# Editing a nanobody against an AbiEi family antitoxin

The target is an AbiEi family antitoxin domain-containing protein from a type IV toxin-antitoxin system of Corynebacterium hesseae, and the sequence may cover just one domain. The site combines helical surface and adjoining loops, with leucines, valines and alanines among a few polar and charged residues. Nothing here has been assayed: the structures and all effects on binding are a model's predictions.

Target sequence: MKAWTTAELREMGLSKEAIRRKLRAGKLFRVHRGIYSDEWSPLAVARALAHGLSRIHFTGKTAREIHLGRKLTFPLEAEGPRTLKGKNFEVTHSRLSATTKVNDLPVVQVLWAARRLAGLESLVLRPS

Starting nanobody: QVQLQESGGGLVQAGGSLRLSCVASGRSISTDLMVWFRQAPGKERKFVAAIIVDETDYAESVKGRFTISRDNAKNTVHLQMNSLKPEDTAVYYCHSVDMDTEEQYWGKGTQVTVSS

This is the structural model for those sequences.
């Protein structure tokens, strides 16, 4: 599965019309404004968001799914420098996160994602 | 039915060590959030250490002295307690959270007493 921004598709020689034709044909999927994937699945969308959005990290249930090796589900939950809502994902603003990577996905550490389930809101976050 | 059974508590002199174990039955805890809590007489239950997958965290008062670990083959979580102090005296509880269902389970606790 591969992901592109609009700029990357244009650098590869695709016109706006060619992009539109691929979308109609189901050969390309729009994940969010300016972000595309060649596949539609929660995992493909997660990789496309990580490729096209700056400094986001998956959080909440999505982080738990990533860390536990579960199949990802929509909507995807992430943190980032500003709040965004898309059709199948939500990014909340966060200043502090203990983060890592799992299978090349940027994700908060699993203890951060799990802390509220056990009433562990006082757990010390580890910086990335 | 799910049960957590703690063991390894007892009486030990200050500076000594104990190793607590929590054995689960009725389900696998390999992907659970596992937590040790402790409760001294007349006080609230307090966080000691947590482990999920390979990530751990500790209460500041036990960092460098206690180590949480998991043995998935034996469905067991351990708390290695070194350099014990009288203030570590408490009942220690094992706690598990099923990360898929959010079901929570508690052990009945094991007494640790650290004498001067």
């Amino acid at each position: 599965m591969k992901a592109w921004t609009t700029a990357e598709l244009r650098e590869m020689g695709l016109s706006k019309e060619a992009i539109r034709r691929k979308l109609r044909a189901g050969k390309l999927f729009r994940v969010h404004r300016g972000i595309y994937s060649d596949e539609w699945s929660p995992l493909a969308v997660a990789r496309a968001l990580a490729h096209g959005l700056s400094r986001i990290h998956f959080t909440g249930k999505t982080a738990r799914e990533i860390h536990l090796g579960r199949k990802l589900t929509f909507p995807l939950e992430a943190e980032g420098p500003r709040t965004l809502k898309g059709k199948n994902f939500e990014v909340t603003h966060s200043r502090l996160s203990a983060t890592t990577k799992v299978n090349d996905l940027p994700v908060v550490q699993v203890l951060w994602a799990a802390r509220r389930l056990a009433g562990l809101e006082s757990l010390v976050l580890r910086p990335s | 039915q799910v049960q957590l059974q703690e063991s390894g508590g007892g009486l030990v002199q200050a500076g000594g060590s104990l190793r607590l174990s929590c054995v689960a039955s009725g389900r696998s805890i390999s992907t659970d959030l596992m937590v040790w809590f402790r409760q001294a007489p007349g006080k609230e239950r307090k966080f000691v250490a947590a482990i999920i997958v390979d990530e751990t965290d500790y209460a500041e008062s036990v960092k460098g002295r206690f180590t949480i670990s998991r043995d998935n083959a034996k469905n067991t979580v351990h708390l290695q307690m070194n350099s014990l102090k009288p203030e570590d005296t408490a009942v220690y509880y094992c706690h598990s959270v099923d990360m898929d269902t959010e079901e929570q389970y508690w052990g009945k606790g094991t007494q640790v007493t650290v004498s001067s």

Numbering runs sequentially along each chain and follows no antibody scheme. On the target, the helical part of the site comprises R64, E65, H67, L68, V110, L111, A114, L117 and A118, and the loops supply R70, Q109, L120, L123, V124 and R126. All edits are to the nanobody. Each design is built on and compared with the baseline, the best design so far, which at first is the starting sequence.

## 1. H95D and Q104Y

Both edits fall in CDR3, where H95 grazes target A118 and Q104 donates a hydrogen bond to the backbone of target L117. In the model, this variant seems to bind less strongly than the baseline, and both edits are dropped.

No reliable pose emerges. Tyrosine may be unable to reproduce the glutamine's hydrogen bond, and aspartate may bring a charge too near a nonpolar surface, but the pair cannot be separated.

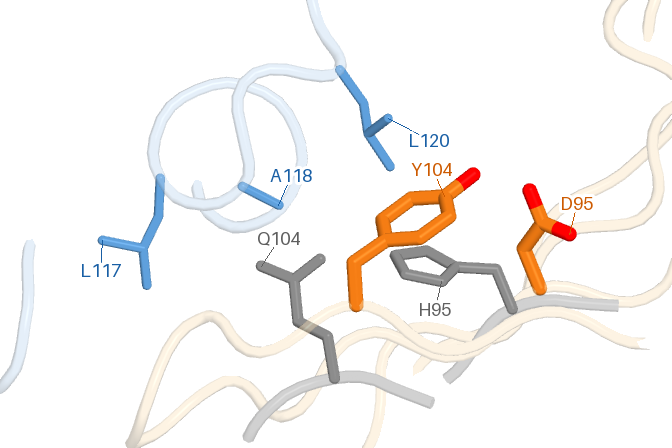
Q104Y and H95D near target L117, A118 and L120, with old side chains in gray, new ones in orange and target residues in blue. These views use one predicted model apiece and draw its polar contacts as dashes; some don't hold up in repeat predictions, and the text doesn't count them.

## 2. D57I and M99I

D57 in CDR2 rests on target L123, while M99 in CDR3 lies across target R64, L68, A114 and L117. The variant shows essentially unchanged predicted binding, so the baseline stays.

I57 reaches L111 and L125 as well as L123, but the shorter, branched I99 keeps only R64 and L117. Nanobody F37 also loses target L120, and nanobody E102 loses its salt bridge to R64. The gains and losses plausibly cancel.

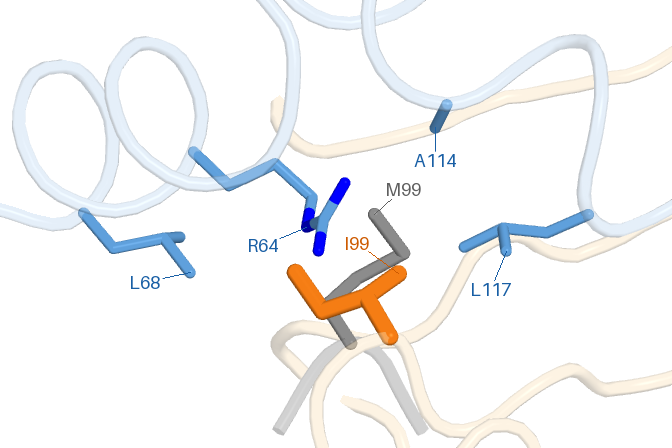
M99I beside target R64, L68, A114 and L117.

## 3. E55L

E55 in CDR2 packs against target Q109, V110 and L111, and hydrogen-bonds to the backbone of the latter two. It would seem that E55L leaves predicted affinity lower, and the glutamate is retained.

The model cannot place this variant with confidence. The neighboring target side chains are greasy, but a carboxylate can accept hydrogen bonds from backbone amides and leucine cannot. That is probably what is missed.

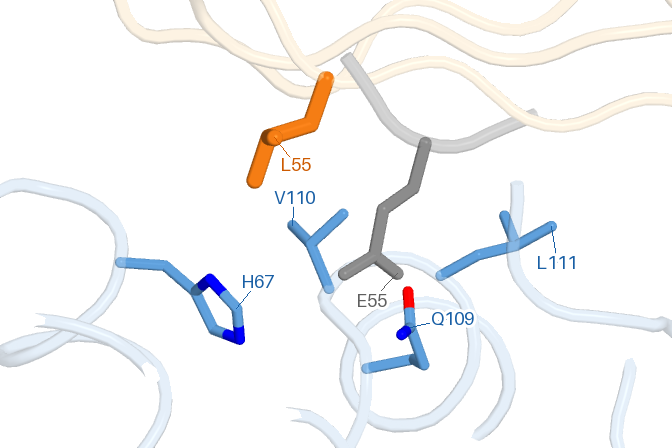
E55L among target H67, Q109, V110 and L111.

## 4. T31M

T31 in CDR1 touches target L68 and hydrogen-bonds to target R70. By the model's account, T31M appears to compromise binding, and it is set aside.

There is no trustworthy pose to inspect. Methionine lacks the hydroxyl and is considerably longer, so either lost polarity or crowding could be responsible.

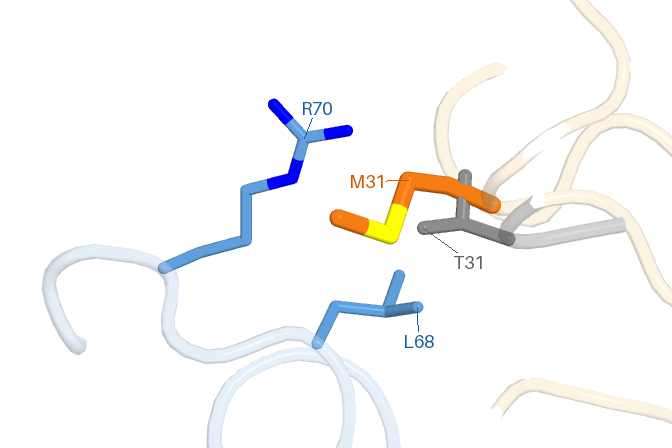
T31M next to target L68 and R70.

## 5. T31I

The same threonine, against target L68 and R70, now becomes isoleucine, which shares its branched shape. This variant seems to bind the modelled target less strongly than the baseline, so T31 stays.

The pose is again uncertain. Both replacements are larger than threonine and nonpolar, which suggests that this spot beside an arginine suits a small, polar side chain.

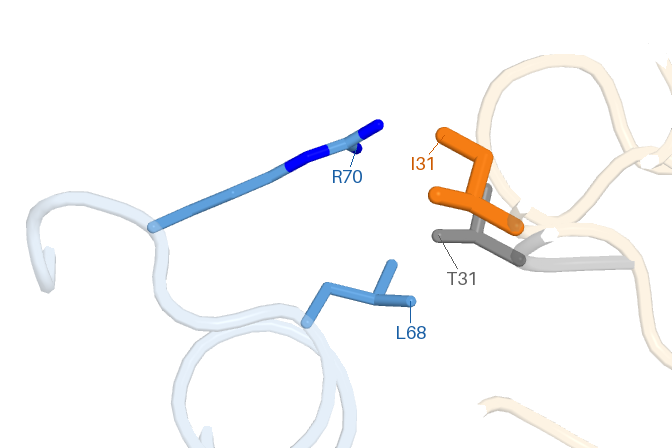
T31I alongside target L68 and R70.

## 6. I52E and T56Y

In CDR2, I52 packs on target V110 and L111, and the backbone of T56 hydrogen-bonds to target R126. The variant shows reduced predicted binding, and neither edit is kept.

No convincing complex is found. Pressing a carboxylate against valine and leucine should be costly, because it sheds water without gaining a partner. I52E is therefore the likelier cause, although the bulky tyrosine may contribute.

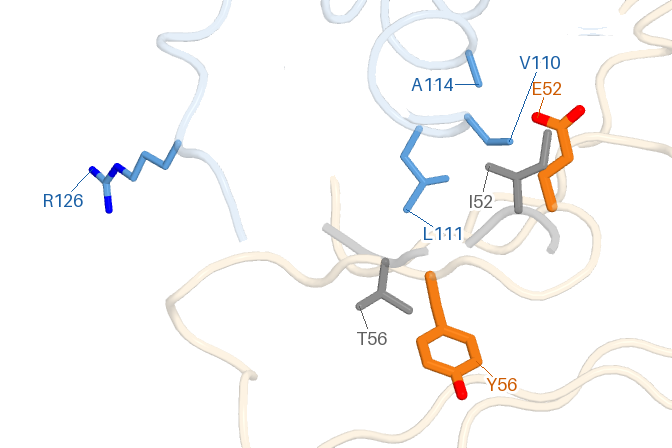
I52E and T56Y with target V110, L111, A114 and R126.

## 7. D100L

D100 in CDR3 forms a salt bridge with target R70. It would seem that D100L leaves computed affinity higher, and this design becomes the baseline.

L100 packs against both L68 and R70, while nanobody M99 loses touch with target L117. An exposed salt bridge is often worth little, since water already satisfies both charges. Covering L68 and the aliphatic stem of the arginine probably pays better, and removing an acid near target E65 may help too.

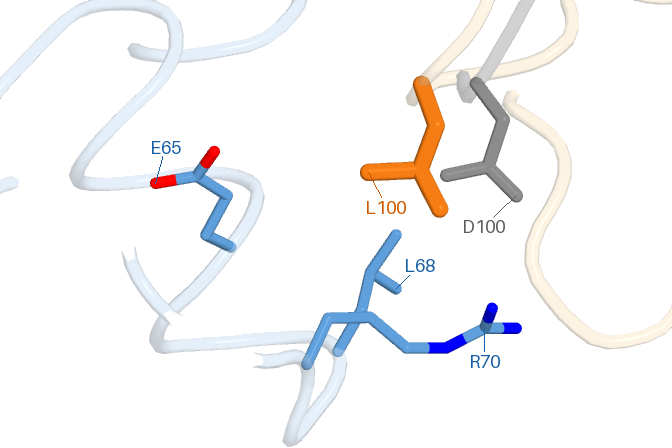
D100L by target E65, L68 and R70.

## 8. L33I and E102V

L33 in CDR1 makes only glancing contact with target L111, A114, A118 and L120. E102 in CDR3 forms a salt bridge with target R64 and packs on L117. In the calculations, the pair appears to compromise binding severely, and it is discarded.

The variant has no dependable pose. Valine cannot pair with R64, which offers a ready explanation, but moving the branch point at position 33 could also disturb the fit.

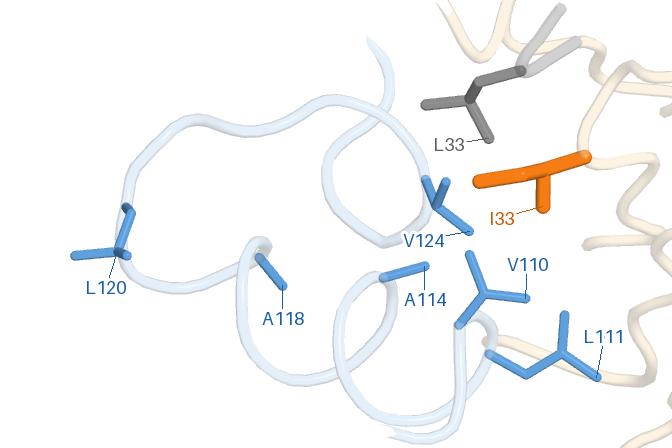
L33I facing target V110, L111, A114, A118, L120 and V124.

## 9. L100H and Q104P

L100 covers target L68 and R70, and Q104 holds its hydrogen bond to the backbone of target L117. This variant seems, in the prediction, to bind less strongly than the baseline, which stands.

Its placement is unresolved. Histidine is more polar than leucine, while proline removes the side-chain amide and constrains the end of CDR3. Both designs that replace Q104 fare worse, though each carries another edit, so the case for glutamine is only suggestive.

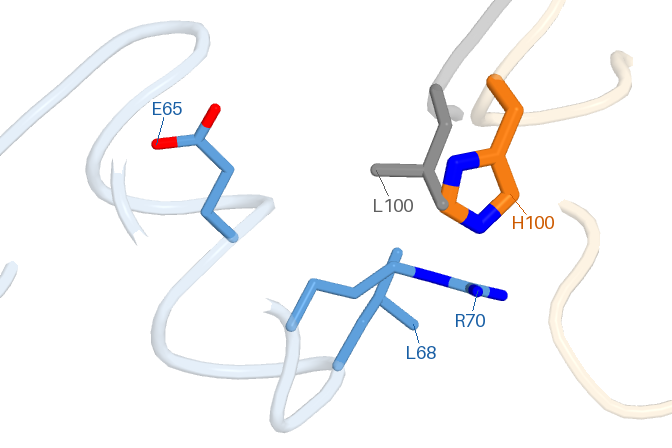
L100H near target E65, L68 and R70.

## 10. E102F

Here E102, which pairs with target R64 and leans on L117, is changed on its own. The variant shows greatly reduced predicted binding, and the glutamate remains.

No firm pose supports a detailed reading. Still, both a small and a large hydrophobe at this position accompany a steep decline, which points to the lost charge. With target K61 also nearby, this patch probably needs an acid in a way that R70 does not.

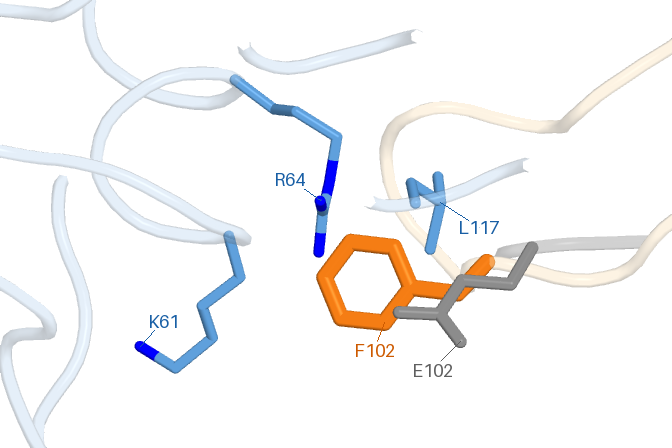
E102F beside target K61, R64 and L117.

## 11. V53L and D57S

In CDR2, V53 just brushes target L68, and D57 packs on target V124 in the current baseline. It would seem that the two edits leave predicted affinity much higher, and both enter the baseline.

L53 reaches target H67, while S57 only skims L111 and V124. Elsewhere, nanobody L33 settles onto target A114 and L100 onto target E65, although E55 loses its hydrogen bond to the V110 backbone. The longer leucine may fill a gap, and serine may relieve the cost of a charge on a nonpolar surface. Neither edit is tested alone, so they share the credit.

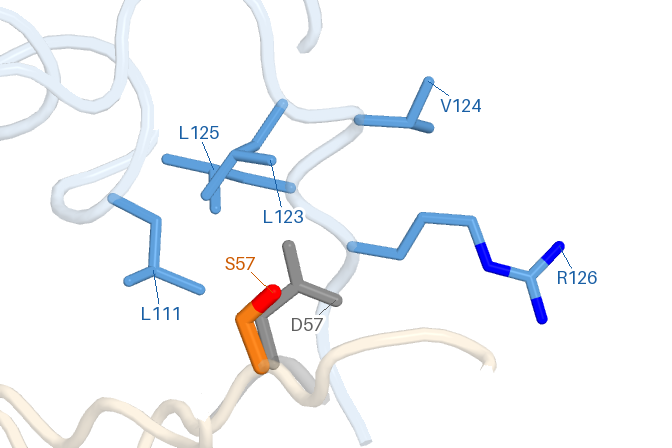
D57S with target L111, L123, V124, L125 and R126.

## 12. I52A

I52 sits against target V110 and L111, next to the new leucine in CDR2. According to the model, I52A appears to boost binding, and it is carried forward.

A52 keeps only L111, but its neighbors gain. L53 now packs on V110, and E55 packs on Q109 and recovers its hydrogen bond to the V110 backbone. The smaller side chain probably lets the loop sit closer while staying nonpolar, unlike the glutamate tried earlier.

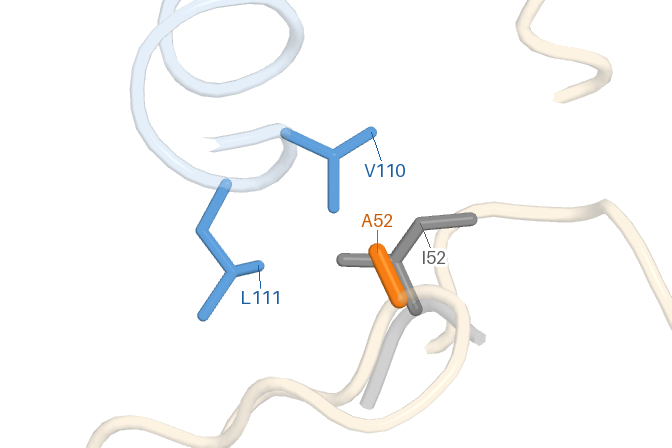
I52A against target V110 and L111.

## 13. A50R and L53Y

A50 in CDR2 lightly touches target L111 and L120, while L53 packs on target H67, L68 and V110. The modelled variant seems to bind far less strongly than the baseline, and both edits are rejected.

The model finds no secure arrangement. Arginine brings length and charge to a small space among leucines, and tyrosine may overfill the niche that L53 occupies. Either could account for the decline.

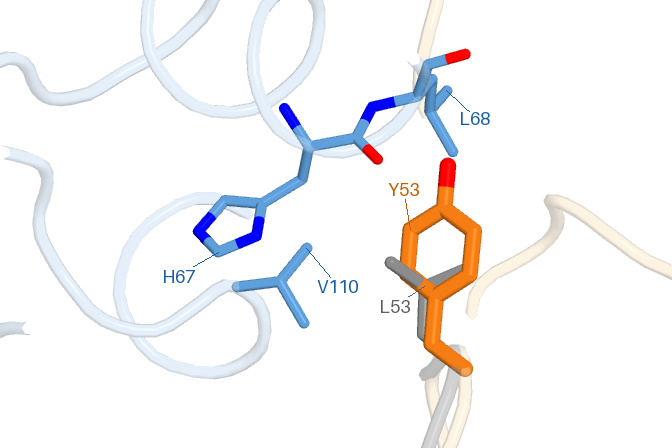
L53Y, laid onto the baseline's pose, with target H67, L68 and V110.

## 14. L33M

L33 in CDR1 now rests on target A114. The L33M variant shows about the same predicted binding, so the baseline keeps its leucine.

M33 touches L111 as well as A114, and nanobody S57 picks up target L123, but nanobody V35 loses target L120. The flexible methionine apparently redistributes the nonpolar packing without improving it.

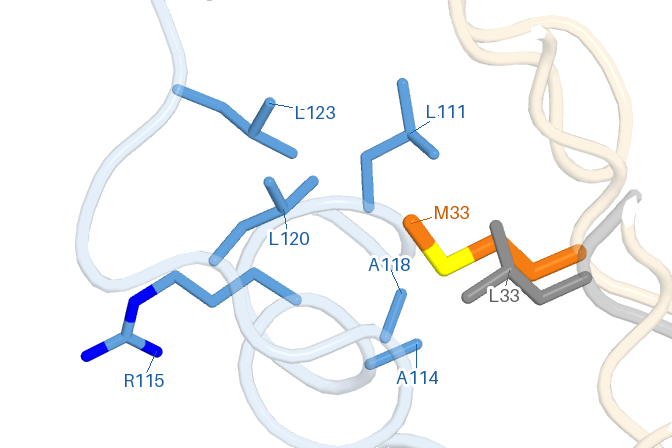
L33M among target L111, A114, R115, A118, L120 and L123.

## 15. T56I

T56 in CDR2 has only a marginal contact with target L111 in this baseline. It would seem that T56I leaves computed affinity about where it was, and the edit is not adopted.

I56 is just as peripheral. This side chain probably lies too far from the target for extra hydrophobicity to count.

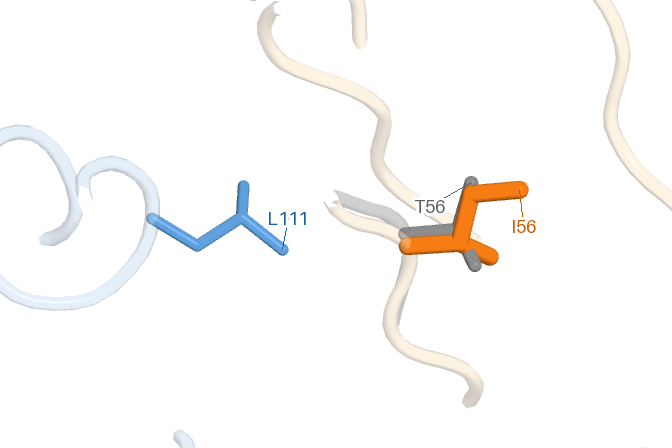
T56I near target L111.

## What the target wants from a binder

The best design is design 12, which carries I52A, V53L, D57S and D100L. Its interface is modelled with confidence, and its predicted binding is far better than that of the starting nanobody.

Final sequence: QVQLQESGGGLVQAGGSLRLSCVASGRSISTDLMVWFRQAPGKERKFVAAIALDETSYAESVKGRFTISRDNAKNTVHLQMNSLKPEDTAVYYCHSVDMLTEEQYWGKGTQVTVSS

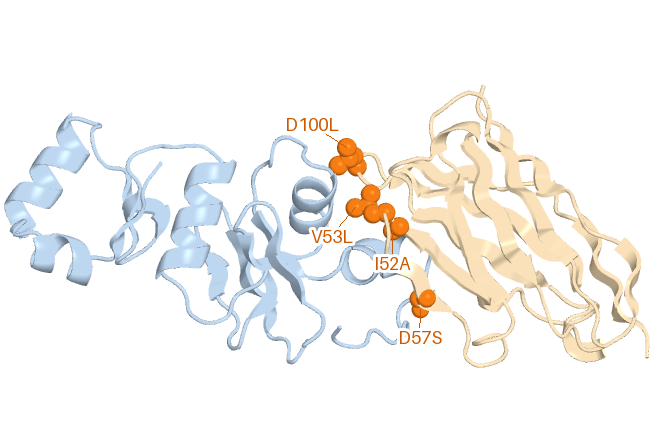
The whole final complex, with the target in pale blue, the nanobody in pale orange and the side chains that differ from the start as orange spheres.

The predictions favor a broad nonpolar contact with well-matched side-chain sizes. Nanobody L53, M99 and L100 gather around target L68, with L33 on A114 and V97 on L117. V35 and framework F37 and F47 cover target L120, and F47 also reaches L123. Position 100 does better with leucine than aspartate, and position 52 with alanine than isoleucine. Leucine at 53 and serine at 57 are favored as a pair, while 33 tolerates methionine and 56 isoleucine.

The predictions also favor keeping particular polar groups: E55 for the backbone of target V110 and L111, E102 for target R64 and, less certainly, Q104 for the backbone of L117. Position 31 is best left as threonine, although its hydrogen bond to R70 is absent from the final model. Framework K63 ends up close to target R126, a like-charge pairing that remains untested.

The changes to avoid, on these predictions, are hydrophobes in place of E55 or E102 and larger nonpolar residues at 31. Charges at 50 or 52 and an aromatic ring at 53 also look unfavorable, though that evidence comes only from paired edits.